Two-helix minibinder against an SH2 domain-containing protein from Paramormyrops kingsleyae

The starting design was a 73-residue minibinder whose two helices lay against an SH2 domain-containing protein from the fish Paramormyrops kingsleyae, with helix 1 making most of the contacts.

Starting design: NNNQEQIEKIREAINMAVSYFLILLERLMSLREQLRRSSSRRERRRIRRQMRRVIRIMRRVFQAYLRLVRQLQ

Target: MEALSFYHGTINKEMGEKILCATKEDGSYLIRKSESMSGAYCLCILFKGLVYTYRVYQTNDRLWVAETAPGVQERVFRNVKNLIAHFREPDKGIIIPLLYPVPAK

In silico complex, binder last:
């Protein structure tokens, strides 16, 4: 996680939204720590002026999962890079494919 | 209150399902346009496969939406 350029650490929800909205580009994304669930992360994506947030966490088997739209089967990944690559494709259960990583300063 | 917390989680899931369904509809319309413009039988077959996949996902999302709405009633 920490090696990823678009991982912003412990920024709160409001700061993540400000960062994404300032890009003004749909498909801009970042990852931050979850405020509400210890050990979990939030994948945040800009689409049409709104930020959509998907919880990302590691299972007991050390596999990564993203909570996506209801009715879409969840997939597990060995690492976060594979998770990100998966969601660059359409029709995977998030509002828009991941297009533009927003680097942390 | 456990009941209020459960209701809010169901409403969040409903909103996510609706938002995603609308995106799938846009995706399907784009694929229909690609099919209309395609001149290759191989390309048209590929596009039709993608459309069938999108429709299957839309159906599952809609079914999940209906189950969630029933939980509020």
């Amino acid at each position: 996680m920490e090696a990823l350029s678009f991982y912003h650490g412990t920024i709160n929800k409001e700061m993540g939204e400000k960062i994404l909205c300032a890009t003004k580009e749909d498909g801009s994304y970042l990852i931050r720590k979850s405020e509400s669930m210890s050990g979990a992360y939030c994948l945040c994506i800009l689409f049409k002026g709104l930020v959509y947030t998907y919880r990302v966490y590691q299972t007991n088997d050390r596999l990564w999962v993203a909570e996506t739209a209801p009715g879409v089967q969840e997939r597990v990944f060995r690492n976060v890079k594979n998770l990100i690559a998966h969601f660059r494709e359409p029709d995977k259960g998030i509002i828009i494919p991941l297009l533009y990583p927003v680097p942390a300063k | 209150n456990n009941n209020q917390e459960q209701i809010e989680k169901i409403r969040e899931a409903i909103n996510m399902a609706v938002s995603y369904f609308l995106i799938l509809l846009e995706r399907l319309m784009s694929l229909r346009e690609q099919l209309r413009r395609s001149s290759s039988r191989r390309e048209r077959r590929r596009i039709r496969r993608q459309m069938r996949r999108v429709i299957r996902i839309m159906r599952r999302v809609f079914q999940a939406y209906l189950r969630l709405v029933r939980q509020l009633q």

All structures and changes in binding described here came from computation, and none was measured.

On helix 1, binder M16 rested against target Y54, A69 and P70, and binder A17 against P70. Binder Y20 lay among target A69, V72, G93 and I94 and hydrogen-bonded to the G93 backbone. Further along, binder I23 met target F47 and I95, binder E26 formed a salt bridge with target K48, and binder R27 leaned on target P90 and D91, pairing with the charge of the latter. From helix 2, binder R53 also formed a salt bridge with D91, close to the like charge of target K92, while binder A64 and L68 sat against P70.

A script chose the replacements, all in the binder. Each variant was built from and compared with the current lead, initially the starting design.

1. I57T, in helix 2, left predicted affinity about the same. The isoleucine had only grazed target V72 and D91, and the smaller, more polar threonine kept just the light contact with V72. Elsewhere, binder E12 gained a salt bridge with target R55, while binder R53 lost its bridge to D91 and binder R27 its contact with P90. These shifts may have offset one another. The replacement was not kept.

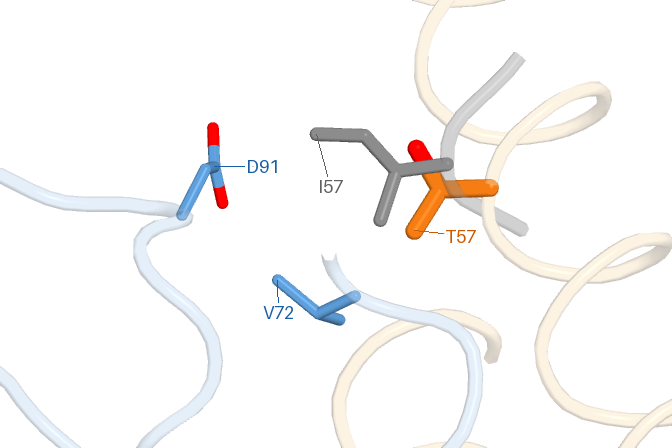
I57T beside target V72 and D91, with the old side chain in gray, the new one in orange and target residues in blue. Throughout, dashed lines are the polar contacts of just the one model drawn; the description keeps to bonds found in a majority of the models.

2. A17I with S19L, both in helix 1, was predicted to impair binding severely. Binder A17 had sat directly against target P70, whereas S19 had only brushed target Y52 and I95. The variant could not be placed reliably on the target, so its contacts were unknown. A branched isoleucine may not have fitted where a methyl group met the proline ring, but the leucine could also have contributed. Both were discarded.

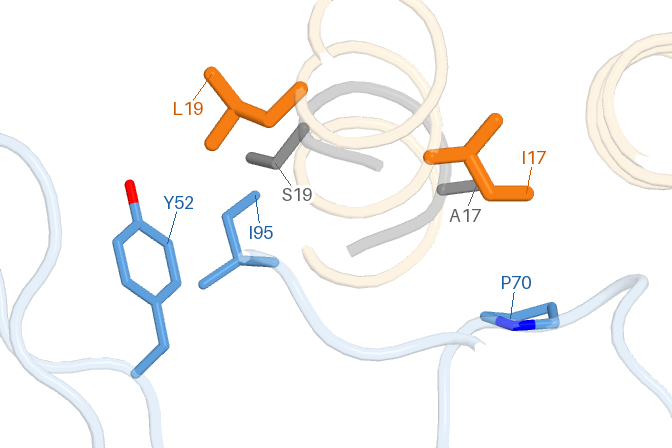
S19L and A17I with target Y52, P70 and I95.

3. R27W, in helix 1, ranked far lower. The arginine had lain along target P90 and D91 and formed a salt bridge with D91. Tryptophan offers neither the positive charge nor the flexible reach, and the prediction settled on no dependable binding mode. Since this was the only change, it suggested that a bulky aromatic ring was a poor partner for this acidic spot. R27 stayed.

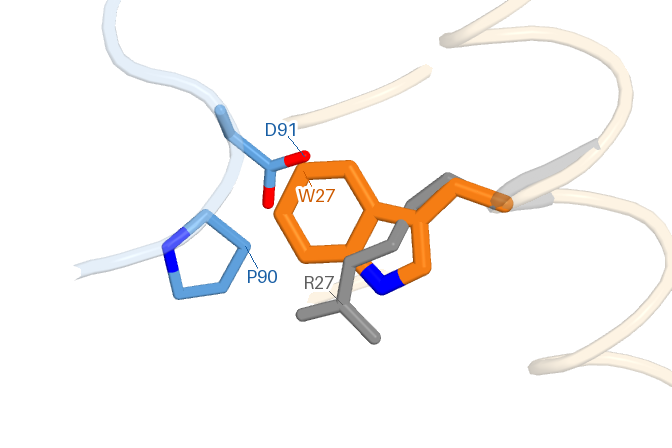
R27W near target P90 and D91, with the variant overlaid on the earlier design's pose.

4. Y20G in helix 1 with A64L in helix 2 was expected to reduce affinity sharply. Glycine removed the ring that had lain among target A69, V72, G93 and I94, together with its hydrogen bond, and it also tends to destabilize helices. Leucine added bulk where binder A64 had met target P70. Either change could explain why no trustworthy complex emerged, and neither was kept.

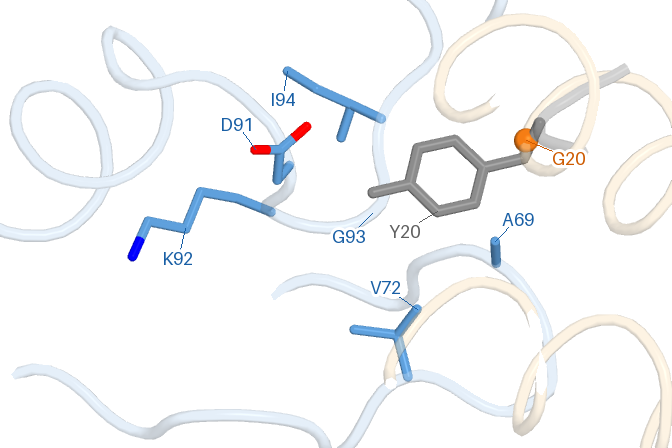
Y20G with target A69, V72 and D91 through I94, the variant superimposed on the earlier design's pose.

5. Y20D with L24F, both in helix 1, came out far behind in the prediction. Aspartate put a short, charged group in place of a ring that had occupied largely nonpolar surroundings and reached the target G93 backbone. Binder L24 had made only glancing contact with target D91. The variant's placement was uncertain, and although losing the tyrosine seemed the likelier cause, the phenylalanine could not be cleared. The current lead stood.

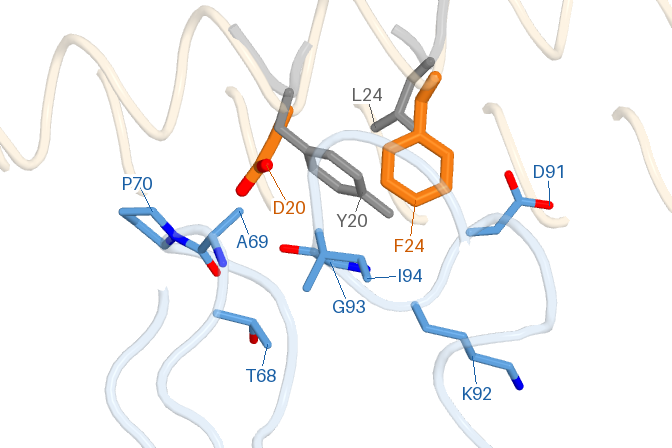
Y20D and L24F with target T68 through P70 and D91 through I94, the variant overlaid on the earlier design's pose.

6. E33R in helix 1 with R60N in helix 2 was predicted to improve binding. Position 33 had no lasting contact with the target as either residue, and position 60 only skimmed target G71 before and after. The contacts therefore did not explain the gain, and it could not be assigned to either replacement. Both were carried forward in the new lead.

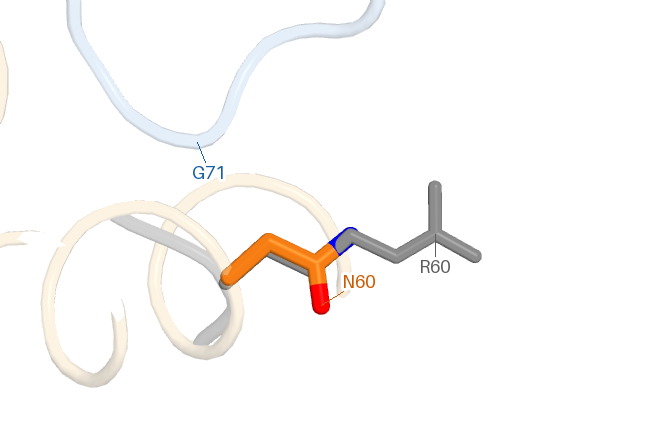
R60N beside target G71.

7. With I57R, in helix 2, predicted affinity decreased greatly. Where isoleucine had lightly touched target V72 and D91, arginine made a hydrogen bond to the D91 backbone, and binder R53 was no longer close to the like charge of target K92. Both shifts looked favorable, so the contacts gave no clear reason for the drop. One possibility was that a long cation crowded a loop already served by binder R27 and R53, a problem the small, neutral threonine would not have posed. I57 was retained.

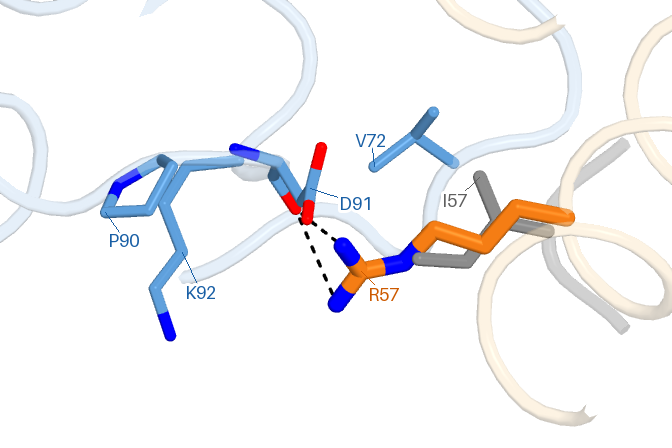
I57R with target V72, P90, D91 and K92.

8. I23F in helix 1 with V54Y in helix 2 ranked lower. Phenylalanine met the same target residues as the isoleucine, F47 and I95. The tyrosine pressed against target D91 and hydrogen-bonded to it, where valine had hardly reached, but binder R27 no longer nestled against that residue. The tyrosine may have intruded on R27, or the phenylalanine may have been too large for its patch. Neither was adopted.

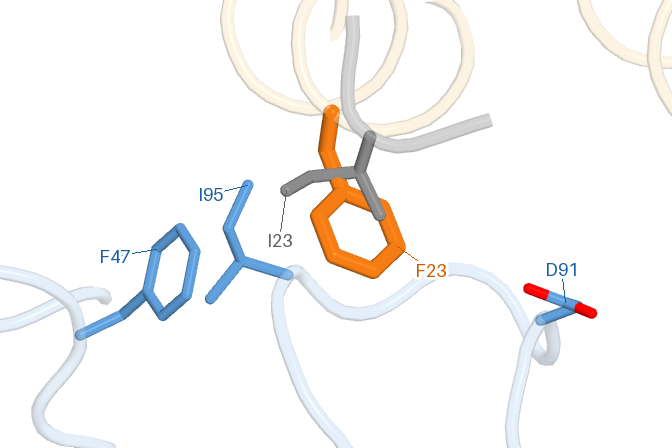
I23F with target F47, D91 and I95.

9. N15F with S19R, both in helix 1, was expected to enhance affinity. Binder N15 had made no consistent contact, and S19 had only brushed target Y52 and I95. Now F15 lightly touched Y52, while R19 lay against it and formed a hydrogen bond to it. Binder M16 also shifted onto Y52 and away from target T68, A69 and P70. An exposed tyrosine offers both a ring face and a hydroxyl, so fuller use of it plausibly explained the gain, though the share of each replacement was unknown. This variant became the current lead.

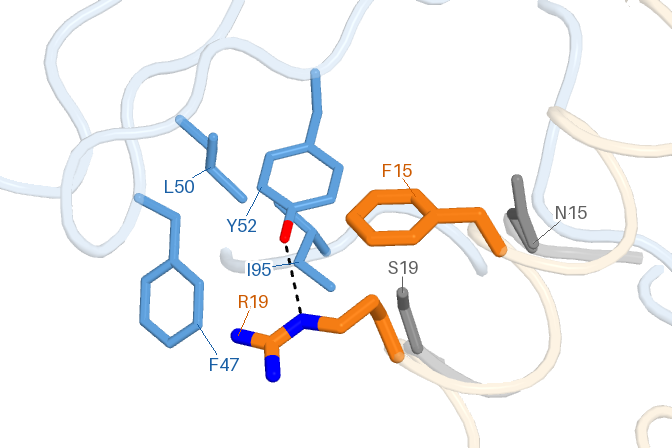
S19R and N15F with target F47, L50, Y52 and I95.

10. I57T with N60R, both in helix 2, was predicted to impair binding substantially. In the current lead, binder I57 rested on target D91 and N60 on target G71. Threonine gave up D91 and only grazed V72, while arginine still met G71. On helix 1, M16 slid from target Y52 back to T68, A69 and P70, R19 lost its hydrogen bond to Y52, and R27 left P90. I57T alone had been neutral in variant 1, which cast suspicion on the restored arginine, but I57 may have mattered more in this newer setting. Both were rejected.

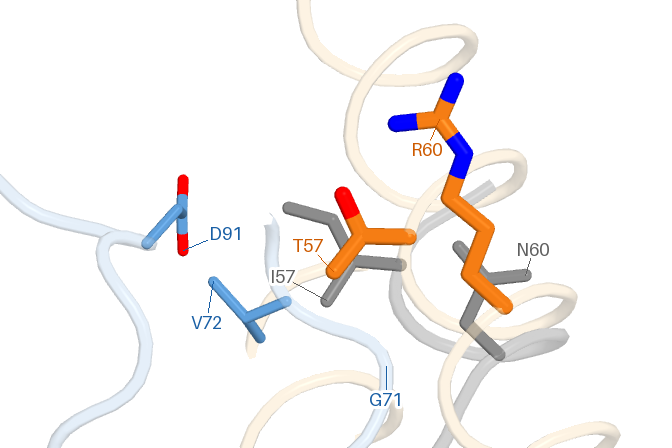
I57T and N60R with target G71, V72 and D91.

11. F15A with Y20H, both in helix 1, ranked far lower, and the model could not position the binder with confidence. F15 had been only at the fringe of target Y52, whereas Y20 had lain against target A69, G93 and I94 and bonded to the G93 backbone. Histidine is shorter and more polar than tyrosine and may have been unable to do both jobs. This agreed with the earlier variants that removed Y20, although each included another replacement. The current lead was unchanged.

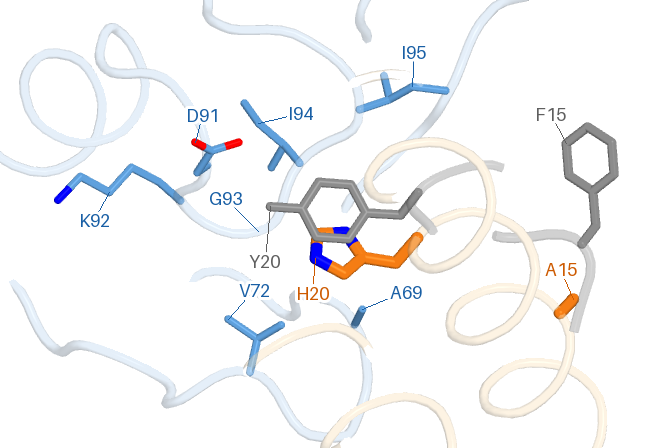
Y20H and F15A with target A69, V72 and D91 through I95.

12. N3E, near the start of helix 1, made no appreciable difference to predicted affinity. Neither side chain held a contact with the target, so the added negative charge presumably had nothing there to act on. It was not carried forward.

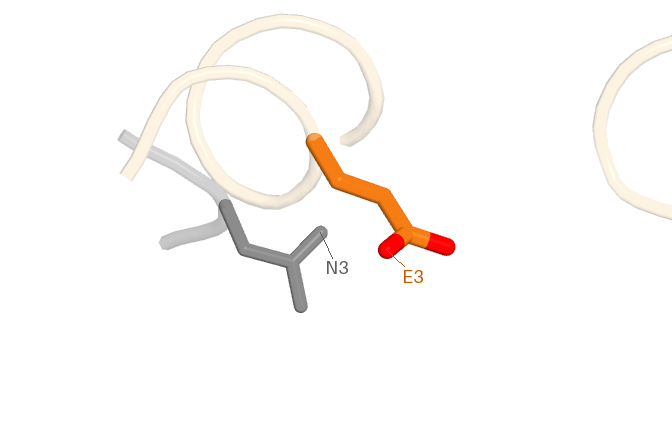
N3E, with no target residue close enough to be drawn.

13. R19H, in helix 1, came out level with the current lead in the prediction. Like arginine, histidine both lay against target Y52 and hydrogen-bonded to it. Because histidine is mostly uncharged at neutral pH, this suggested that a flat, hydrogen-bonding group mattered more here than positive charge. R19 remained in place.

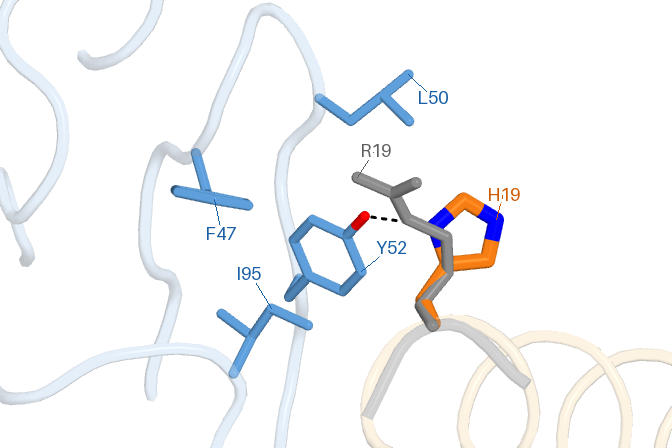
R19H with target F47, L50, Y52 and I95.

14. With A17K in helix 1 and A64L in helix 2, predicted affinity decreased steeply, and no reliable complex was obtained. Both alanines had sat against target P70, one from each helix. Larger side chains probably left too little room for the proline and its loop. That reading also fitted variants 2 and 4, though neither alanine was ever replaced alone. Both alanines stayed.

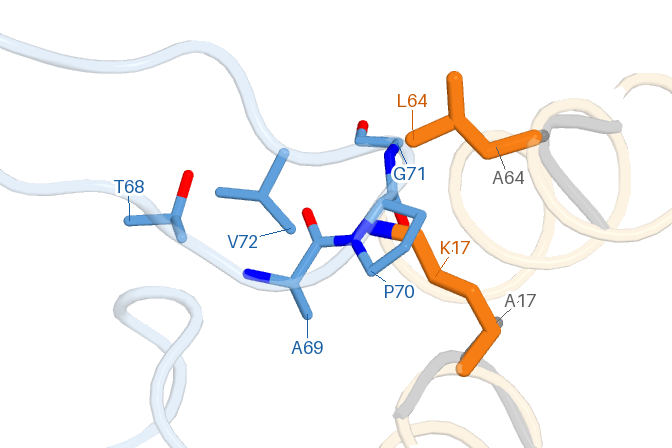
A17K and A64L with target T68 through V72, the variant superimposed on the earlier design's pose.

15. With I23V, in helix 1, predicted affinity increased. Valine, one carbon smaller, kept the nonpolar contacts with target F47 and I95, and binder Y20 now reached I95 as well. The trimmed side chain may have let the helix settle more snugly, which was consistent with the lower rank of the variant carrying phenylalanine here. V23 was carried into the new lead.

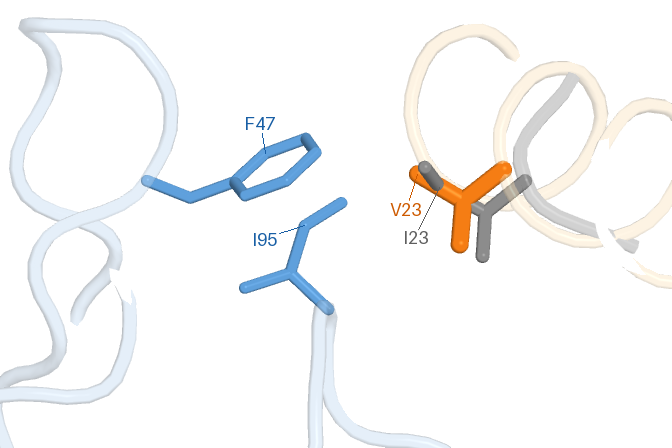
I23V with target F47 and I95.

16. R27A in helix 1 with L68F in helix 2 came out far behind in the prediction, with no credible placement on the target. Alanine could supply neither the salt bridge to target D91 nor the long side chain that had covered P90, and phenylalanine put a rigid ring where leucine had met target P70. Given the result for R27W, losing the arginine might have been enough, so little could be concluded about L68F. Neither was kept.

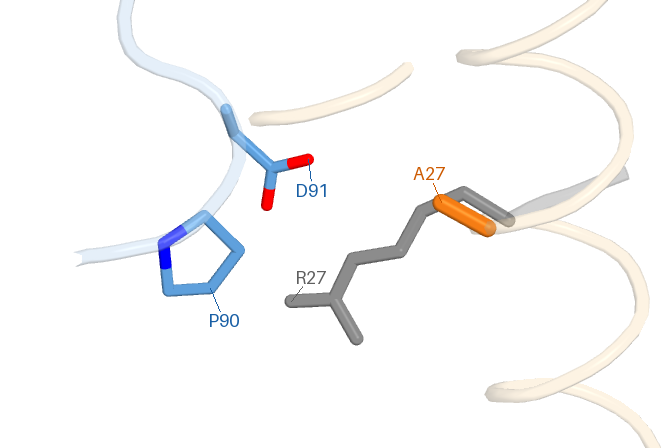
R27A near target P90 and D91, with the variant overlaid on the earlier design's pose.

17. L24Y, in helix 1, was expected to reduce affinity. Leucine had only skimmed target D91, whereas tyrosine hydrogen-bonded to the backbone of target G93 and I94. Binder Y20 gained contacts with target Y54 and P70, including a hydrogen bond to Y54. However, binder M16 lost target Y54, A17 lost P70, and R19 no longer lay against Y52. The new ring apparently rearranged helix 1's contacts at a greater cost than its hydrogen bonds repaid. L24 was retained.

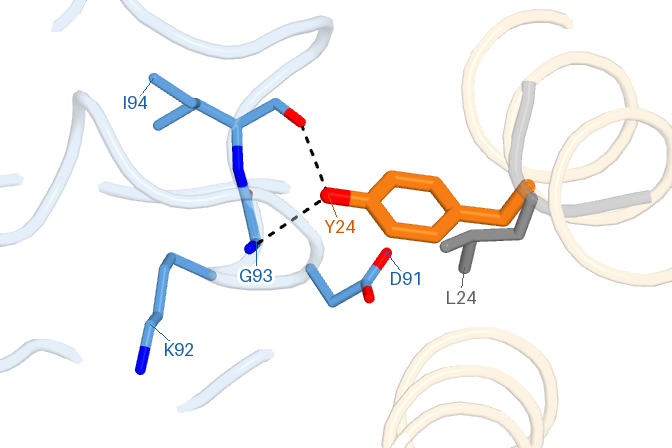
L24Y with target D91, K92, G93 and I94.

The best design overall was variant 15, which carried N15F, S19R, I23V, E33R and R60N. It ranked far higher than the starting design, and its interface was predicted with confidence.

Final design: NNNQEQIEKIREAIFMAVRYFLVLLERLMSLRRQLRRSSSRRERRRIRRQMRRVIRIMRNVFQAYLRLVRQLQ

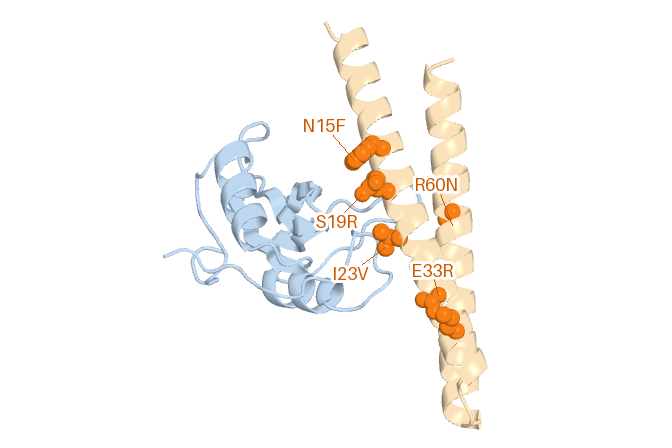
The whole final complex, with the target in pale blue, the binder in pale orange and side chains that differ from the start as orange spheres.

For this target, the predictions favored a tyrosine at binder position 20, lying among target A69, G93, I94 and I95 and bonded to the G93 backbone, and an arginine at binder position 27 to meet target P90 and D91. Target Y52 was suited by a flat, hydrogen-bonding side chain at binder position 19, either arginine or histidine, with binder M16 spanning Y52 and Y54. The nonpolar patch of target F47 and I95 preferred valine to isoleucine at binder position 23. Around target P70, the predictions supported keeping alanines at binder positions 17 and 64, with L68 alongside, though this evidence came from paired replacements.

The final model also kept salt bridges from binder E26 to target K48 and from binder R53 to target D91, neither tested directly. Binder I57 and N60 rested on target D91 and G71, respectively, while the contributions of binder F15 and R33 remained unresolved. The predictions argued against removing Y20 or R27, adding bulk around target P70, and placing large side chains at binder positions 24, 57 and possibly 54, where new hydrogen bonds to the target's D91 to I94 loop came with lower predicted affinity.